# An antibody against an outer membrane beta-barrel protein

The binder, an antibody Fv, covers several strands and adjoining loops of a Vibrionaceae outer membrane protein beta-barrel domain-containing protein. All structures and outcomes here are computed predictions, unverified by measurement.

Target: MERNILLRSVLSGAILAASATASAEGGTTHQWSAGMAFDQDLSAVVELDDKYRLTLGNDGAAFDYVFARGKFDADVPFTWYVGAGAWSEWDHDEFGARVPLGVNWNFHKNWDMYGQVHPELDLHGGAELQIGGALGVKYTF

Starting antibody: VH: EVQLVESGGGLVQPGGSLRLSCAASGFSFKRRDMNWVRQAPGKGLEWVSWINNFGIPTYYADSVKGRFTISRDNAKNSLSLQMNSLRDEDTAVYYCAREVVRGLVPALNVWGQGTTVTVSS VL: DIQMTQSPSSVSASVGDRVTITCRASQGISNGLAWYQQKPGKAPKFLIYAASSLQSGVPSRFSGSGSGTDFTLTISSLQPEDFATYYCLQTYSFPYTFGGGTKVEIK

Here is the predicted structure of the unmutated complex.
């Protein structure tokens, strides 16, 4: 198996997803969500309007802007999302950018789970590529 | 400071088992793929195994496939190599190494000091 | 599997000499090659990544070149601390494979 093909495939998928057309979303009422995730290790999550996600955890913090969402072709309770964000760790001088590629599951009224993978750039030591992941649950008020 | 420290090496008889550990510090261990590399006395370097930062997938050199198991505990910043059915040719210094990807190319940029495994009757 | 053939296996050189070490891959590996230096009793030291990019803190007398199958490490003016064994590593595909090593010795 070619190691570089695996890395190039993940990066290509992230680029294609990031270039997807964002859905227009109307609304004047702000919706807040709060929850927990495994992202920066065990973390608390706050999200505004399904667009702006702040994650604060044992290892650090991340902020994501979700710029695209969509449904799968089948009639399933899942949506996909793509975002762009930044992350920083408390203890190591590591920080950078990430591209969330995730799936959201509305499993109960006002309750959602999300799972994501995110290519990351670590900018501490000259732009090193890495891949992270997160799993979370949130409630919308 | 970035540091990798191996432990668990020793003397073992052929057919025996040994578990190596690697303690990582000074960097975000959970974000890095990790490798084991070995060097038999007076010989060159030989790649042994690789593990993804999530813990799966894993890959092995043919010489150890089916006998060695790489694993990691990201909560403890620990990498492990379980070595079973050991043979004389497994005698080596074993290094753990951190992988980085720069310009879409992996490399092993940080190495531990090594731990010695001797397989002898 | 990708085999890495490293040559020469050893070279005797004097301080100030230009030393060239080559690695040849059994198939194309693009720029998926790194170079390492190892002194007796020590772990390998990372020198060059992606065939030609110099690791921070490595002296500029070290340089790497090549792409595809043929790769070269050059030490432009050998220093006393450069007497060591050098290894190339391909990371283009699993299994990762090292070259056989080149021992650089004092003449």
């Amino acid at each position: 198996m070619e190691r570089n093909i695996l890395l190039r495939s993940v990066l290509s998928g992230a680029i294609l997803a990031a270039s997807a057309t964002a859905s227009a979303e109307g609304g004047t009422t702000h919706q807040w969500s709060a929850g927990m995730a495994f992202d920066q290790d065990l973390s608390a999550v706050v999200e505004l309007d399904d667009k702006y996600r702040l994650t604060l955890g044992n290892d650090g913090a991340a902020f994501d802007y979700v710029f695209a969402r969509g449904k799968f072709d089948a009639d399933v309770p899942f949506t996909w999302y793509v975002g762009a964000g930044a992350w920083s760790e408390w203890d190591h001088d590591e920080f950078g950018a990430r591209v969330p590629l995730g799936v959201n599951w509305n499993f109960h009224k006002n309750w959602d789970m999300y799972g994501q993978v995110h290519p990351e750039l670590d900018l501490h030591g000259g732009a090193e590529l890495q891949i992270g992941g997160a799993l979370g649950v949130k409630y919308t008020f | 400071e970035v540091q990798l420290v191996e432990s668990g090496g020793g003397l073992v008889q052929p057919g025996g088992s040994l578990r190596l550990s690697c303690a990582a510090s000074g960097f975000s261990f959970k974000r890095r793929d990790m490798n084991w590399v070995r060097q038999a006395p007076g010989k060159g370097l030989e790649w042994v195994s690789w593990i993804n930062n999530f813990g799966i997938p894993t890959y092995y050199a043919d010489s150890v496939k089916g006998r060695f198991t790489i694993s990691r505990d990201n909560a403890k910043n620990s990498l492990s190599l379980q070595m079973n059915s050991l043979r004389d040719e497994d005698t080596a210094v074993y290094y753990c190494a951190r992988e980085v990807v720069r310009g879409l190319v992996p490399a092993l940029n940080v190495w531990g000091q090594g731990t010695t495994v001797t397989v002898s009757s | 599997d990708i085999q890495m053939t490293q040559s020469p296996s050893s070279v005797s050189a004097s301080v100030g000499d230009r030393v060239t070490i080559t690695c040849r891959a059994s198939q194309g590996i693009s720029n998926g090659l790194a170079w390492y230096q190892q002194k007796p009793g020590k772990a390998p030291k990372f020198l060059i990544y992606a065939a030609s990019s110099l690791q921070s803190g490595v002296p500029s007398r070290f340089s790497g070149s090549g792409s595809g199958t043929d790769f070269t490490l050059t030490i432009s003016s050998l220093q006393p601390e450069d007497f060591a064994t050098y290894y190339c590593l391909q990371t283009y595909s699993f299994p990762y494979t090292f070259g056989g090593g080149t021992k650089v010795e004092i003449k």

H: and L: mark heavy- and light-chain residues, numbered sequentially along each chain; unprefixed residues belong to the target. Each candidate is compared with the parent sequence, the best design so far.

## The antibody's contact loops

Problem: Tag the predicted binding of H:p.Ser28Ile/H:p.Asp33Tyr/H:p.Arg102Lys as better, worse or a tie.

Solution: Far worse. In the parent sequence, H:Ser28 hydrogen-bonds to Glu89, while H:Asp33 and H:Arg102 form salt bridges with Arg3 and Glu128, respectively. Removing the hydroxyl and the negative charge may hurt, but the candidate cannot be placed reliably on the target.

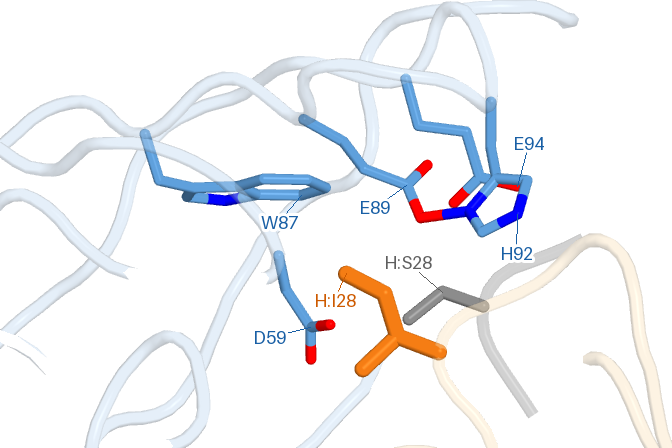
H:p.Ser28Ile, with the old side chain gray, the new one orange, and target residues including Glu89 and Glu94 blue. Throughout, dashed lines are the polar contacts of just the one model drawn; the discussion ignores those that don't recur across predictions.

Problem: Is modelled binding worse or better with H:p.Gly26Arg/H:p.Lys30Arg/H:p.Pro57Ile?

Solution: Better, and all three mutations carry forward. H:Arg30 keeps lysine's salt bridge with Asp59 and hydrogen bond to the Asp39 backbone, and adds packing against Gln40. H:Arg26 only grazes His92, and H:Ile57 has no lasting contact, both as before. The broader charged group of H:Arg30 may help, although its effect is not isolated.

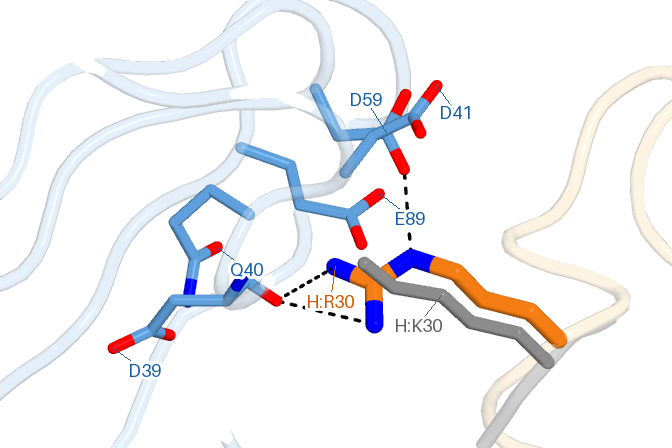
H:p.Lys30Arg beside target Asp39, Gln40 and Asp59.

Problem: In predicted binding, is H:p.Phe54Leu/H:p.Arg102Leu/L:p.Tyr92Leu an improvement or a regression?

Solution: A large regression. In the parent sequence, H:Phe54 lies against Ile131, Gly132 and Gly133, H:Arg102 pairs with Glu128, and L:Tyr92 hydrogen-bonds to Glu2. Leucine offers no ring, charge or hydroxyl, which may be why no dependable bound arrangement emerges.

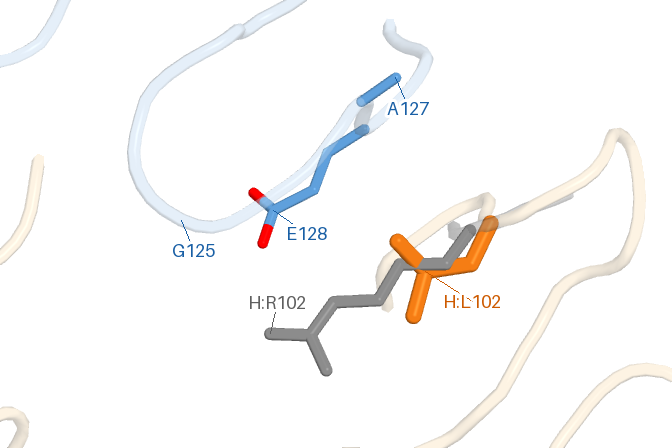
H:p.Arg102Leu near target Gly125, Ala127 and Glu128.

## The strand bearing Leu129 and Ile131

Problem: Which tag fits the expected binding of H:p.Asp33Asn/H:p.Ile56Leu/H:p.Val101Ile: better, worse or tie?

Solution: Better, so this becomes the parent sequence. Like valine, H:Ile101 rests against Leu129 and shares a backbone-to-backbone hydrogen bond with it. H:Asn33 gives up the Arg3 salt bridge, and H:Leu56, like its predecessor, has no stable partner. The larger H:Ile101 may suit hydrophobic Leu129, but the contacts do not explain the gain.

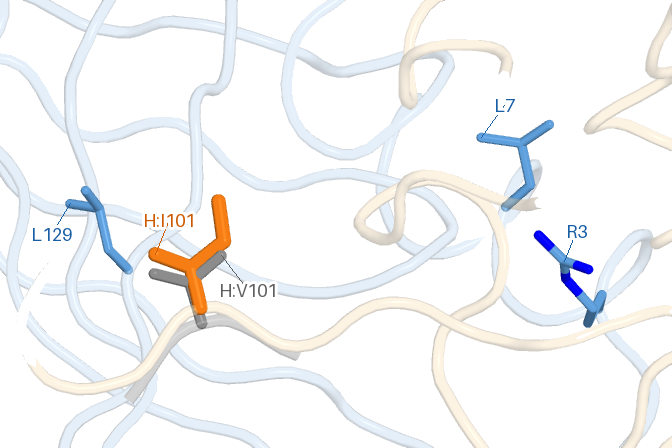
H:p.Val101Ile with target Arg3, Leu7 and Leu129.

Problem: Is binding predicted to be worse or better with H:p.Ser28Thr/H:p.Asn53Ser?

Solution: Worse. H:Thr28 presses against Glu89 instead of hydrogen-bonding to it, and adds a bond to Glu94. H:Ser53 preserves the bond to the Ile131 backbone. Nearby, H:Arg31 loses its packing against Glu89, while H:Arg32 gains a hydrogen bond to Gln130. Threonine's extra methyl group may disturb the fit around Glu89.

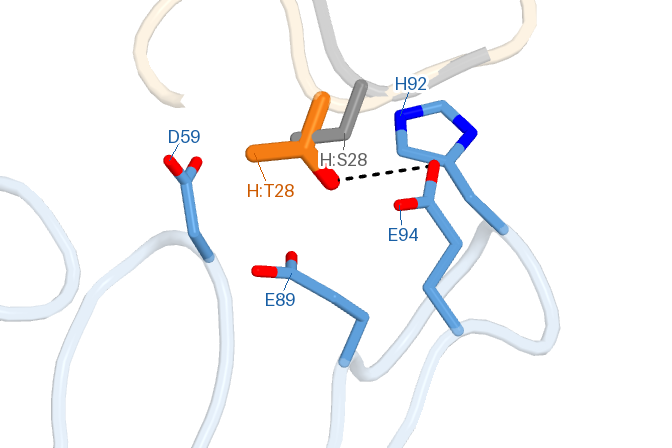
H:p.Ser28Thr beside target Glu89 and Glu94.

Problem: Does H:p.Val100Phe/H:p.Ile101Asn/H:p.Leu104Phe give an improvement or a regression in computed binding?

Solution: A large regression. Polar H:Asn101 keeps the backbone bond to Leu129 and adds one to Glu128, but stops packing against Leu129. H:Phe100 still meets Glu128, and H:Phe104 turns a glancing touch on Leu129 into packing. H:Arg102 trades its Glu128 salt bridge for a bond to the Gly125 backbone, and H:Ser28 loses its backbone bond to Glu94. The losses apparently outweigh the additions.

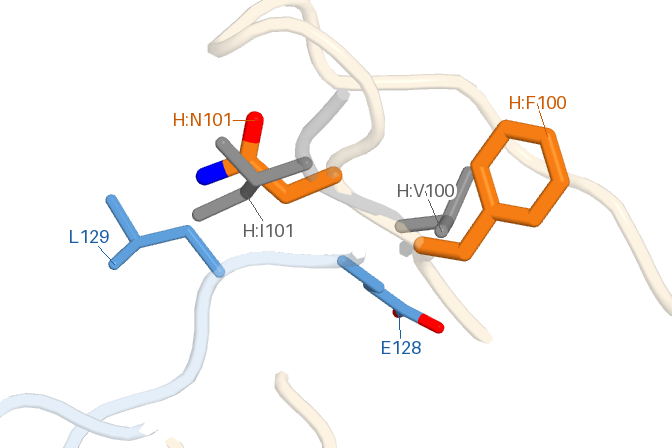
H:p.Val100Phe/H:p.Ile101Asn with target Glu128 and Leu129.

## The patch around Asp59 and Glu89

Problem: Label H:p.Arg30Tyr/H:p.Phe54Tyr/H:p.Ile101Thr as better, worse or a tie for modelled binding.

Solution: Far worse. In the current parent sequence, H:Arg30 hydrogen-bonds to Gln40 and forms salt bridges with Asp59 and Glu89, which uncharged tyrosine cannot replace. The other mutations add hydroxyls to side chains that packed against the strand from Leu129 to Gly133. Any could contribute, since the candidate's placement is uncertain.

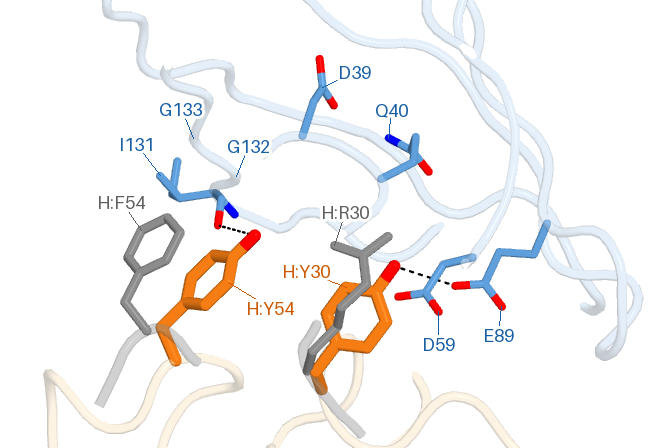
H:p.Arg30Tyr/H:p.Phe54Tyr with target Asp59, Glu89, Gly132 and Gly133.

Problem: Is expected binding worse or better with H:p.Ser28Thr/H:p.Arg30His/H:p.Ile101Asn?

Solution: Far worse. No trustworthy complex shows the new contacts. Mostly neutral histidine probably serves Asp59 and Glu89 less well than arginine, asparagine is a poor hydrophobic partner for Leu129, and threonine may again forfeit serine's bond to Glu89.

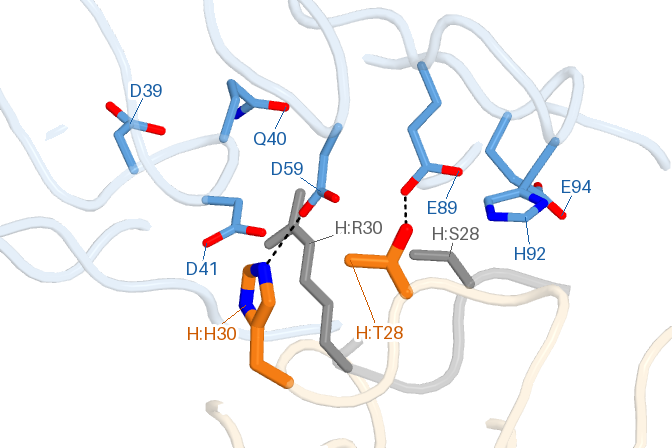
H:p.Ser28Thr/H:p.Arg30His near target Gln40, Asp59, Glu89 and Glu94.

Problem: Is H:p.Ser28Tyr/H:p.Ile101Leu a predicted improvement or regression over the parent sequence?

Solution: A regression. H:Tyr28 hydrogen-bonds to Asp59 instead of Glu89 and lies against both acids and Trp87. H:Arg31 gains packing against Glu120 and Gly132, but it and H:Arg30 lose their bonds to Gln40, and H:Arg30 loses its Glu89 salt bridge. H:Leu101 retains the Leu129 contacts. The bulky ring may displace the arginines, though leucine could also contribute.

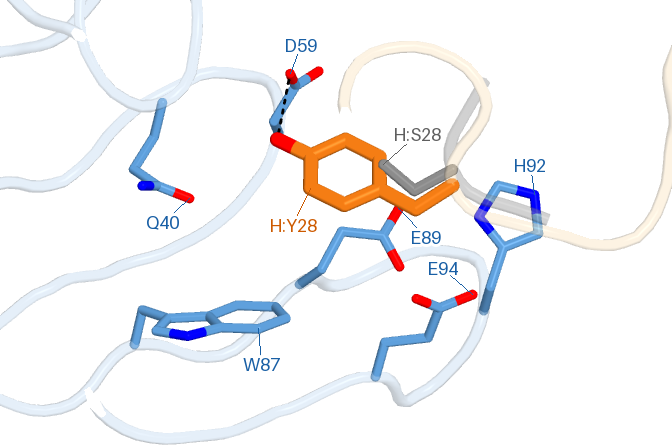
H:p.Ser28Tyr among target Gln40, Asp59, Trp87 and Glu89.

## CDR-H3 and the other heavy-chain loops

Problem: Tag the computed binding of H:p.Val105Ala/H:p.Asn109Ala: better, worse or tie?

Solution: Better, and both alanines join the parent sequence. Neither position holds a persistent target contact before or after, so contacts offer no explanation. Smaller side chains might help CDR-H3 settle into its bound shape.

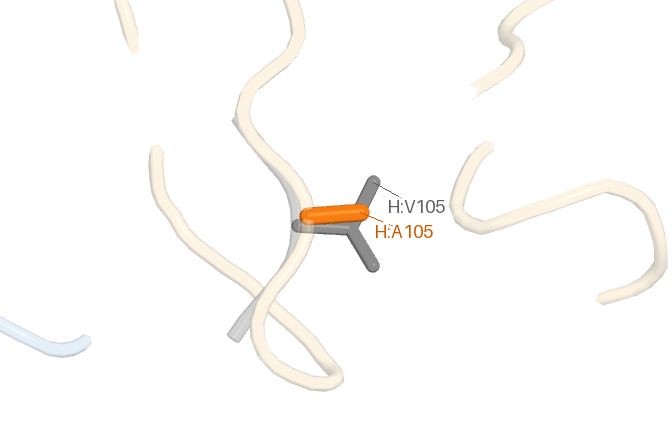
H:p.Val105Ala, with no target residue near enough to draw.

Problem: Does predicted binding get worse or better with H:p.Arg31Trp/H:p.Arg32His/H:p.Ile101His?

Solution: Far worse. In the parent sequence, H:Arg31 pairs with Glu89 and Glu120, and H:Arg32 with Glu94, Asp122 and Glu128. The mutations largely strip away that positive charge and also make the partner of Leu129 polar. Both changes plausibly hurt, but the new contacts remain unresolved.

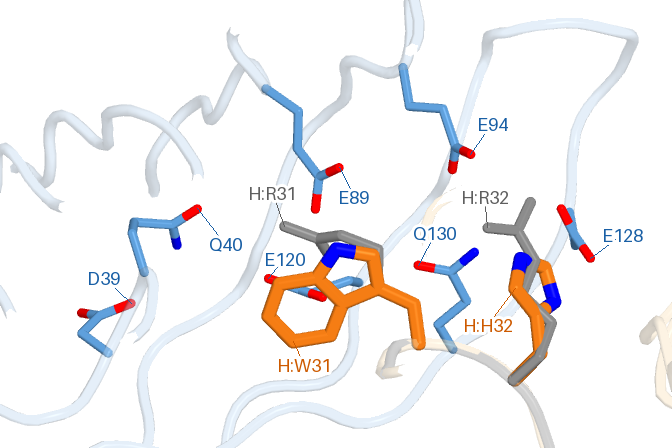
H:p.Arg31Trp/H:p.Arg32His overlaid on the parent sequence's pose, with target Glu89, Glu94, Glu120 and Glu128.

Problem: For modelled binding, is H:p.Arg26Tyr/H:p.Arg31Pro an improvement or a regression?

Solution: A large regression, with no reliable bound structure. In the parent sequence, H:Arg26 merely brushes His92, whereas H:Arg31 supplements its salt bridges with hydrogen bonds to Gln40 and Gln130 and packing against Trp87. Proline lacks that reach and charge and restricts the backbone, making it the likelier, though unproven, cause.

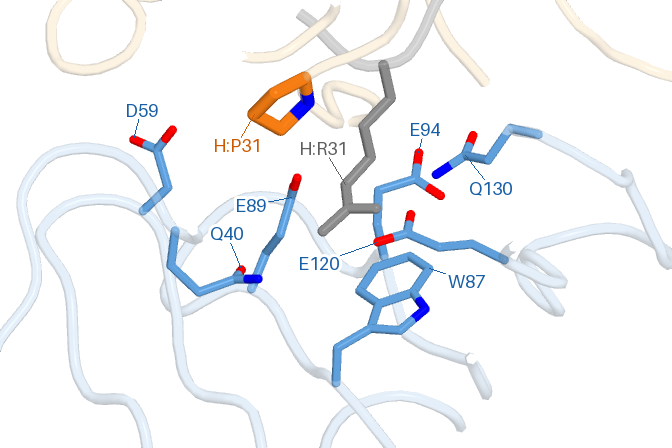
H:p.Arg31Pro with target Gln40, Trp87, Glu89, Glu120 and Gln130.

Problem: Mark H:p.Val100Leu/H:p.Ile101Asn/H:p.Ala105Val as better, worse or a tie in expected binding.

Solution: Worse. H:Asn101 again keeps its backbone bond to Leu129 but loses the packing. H:Leu100 still rests on Glu128, and H:Arg102 gains a bond to the Gly125 backbone. H:Val105 reverses an earlier mutation and still lacks a stable partner. The lost hydrophobic contact, the reversal or both may be responsible.

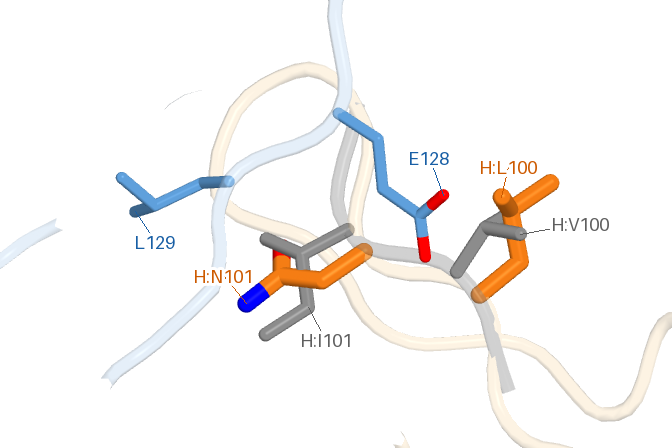
H:p.Val100Leu/H:p.Ile101Asn beside target Glu128 and Leu129.

Problem: Is computed binding worse or better with H:p.Arg30Lys/H:p.Phe54Leu/H:p.Val100Leu?

Solution: Worse. H:Lys30 keeps the Asp59 and Glu89 salt bridges, but neither it nor H:Arg31 retains a bond to Gln40. H:Leu54 loses contact with Gly132 and Gly133, while H:Leu100 stays against Glu128. Charge alone may not replace arginine, and a flat ring probably covers glycines better than a branched side chain.

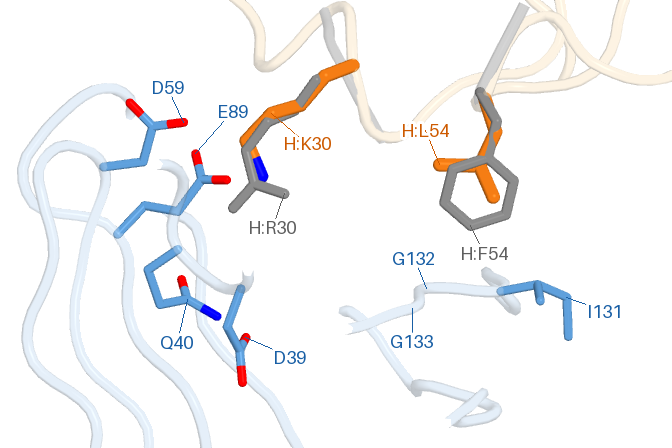
H:p.Arg30Lys/H:p.Phe54Leu with target Gln40, Asp59, Glu89, Gly132 and Gly133.

## The whole interface

The best design carries H:p.Gly26Arg/H:p.Lys30Arg/H:p.Asp33Asn/H:p.Ile56Leu/H:p.Pro57Ile/H:p.Val101Ile/H:p.Val105Ala/H:p.Asn109Ala. It is predicted to bind far better than the starting antibody, with a confidently modelled interface.

Final antibody: VH: EVQLVESGGGLVQPGGSLRLSCAASRFSFRRRNMNWVRQAPGKGLEWVSWINNFGLITYYADSVKGRFTISRDNAKNSLSLQMNSLRDEDTAVYYCAREVIRGLAPALAVWGQGTTVTVSS VL: DIQMTQSPSSVSASVGDRVTITCRASQGISNGLAWYQQKPGKAPKFLIYAASSLQSGVPSRFSGSGSGTDFTLTISSLQPEDFATYYCLQTYSFPYTFGGGTKVEIK

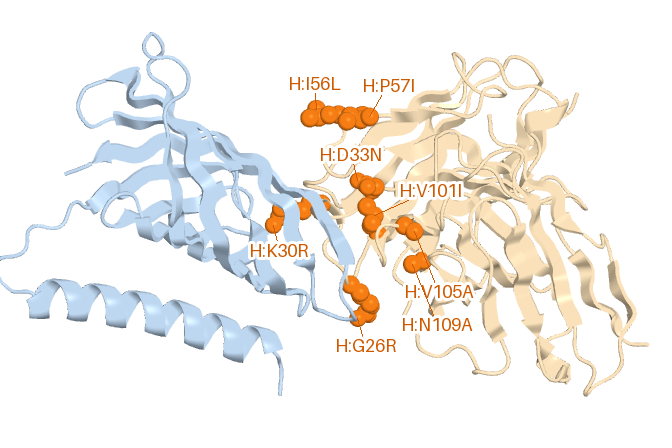
The final complex, with the target pale blue, the antibody pale orange and mutated side chains as orange spheres.

The predictions favor a heavy-chain interface in which H:Arg30, H:Arg31 and H:Arg32 supply long, positive side chains to the target's acidic surface, while small H:Ser28 hydrogen-bonds to Glu89 and Glu94. Along the strand from Glu128 to Gly133, they favor compact H:Val100 against Glu128, hydrophobic H:Ile101 packed and backbone-paired with Leu129, polar H:Asn53 bonded to the Ile131 backbone, and aromatic H:Phe54 over the glycines. H:Ala105 and H:Ala109 are favored as a pair, without steady target contact.

Because the mutations come in groups, these individual preferences remain inferences. The predictions argue against removing charge from those arginines, crowding them by enlarging H:Ser28, facing Leu129 with a polar side chain, or giving up the ring of H:Phe54.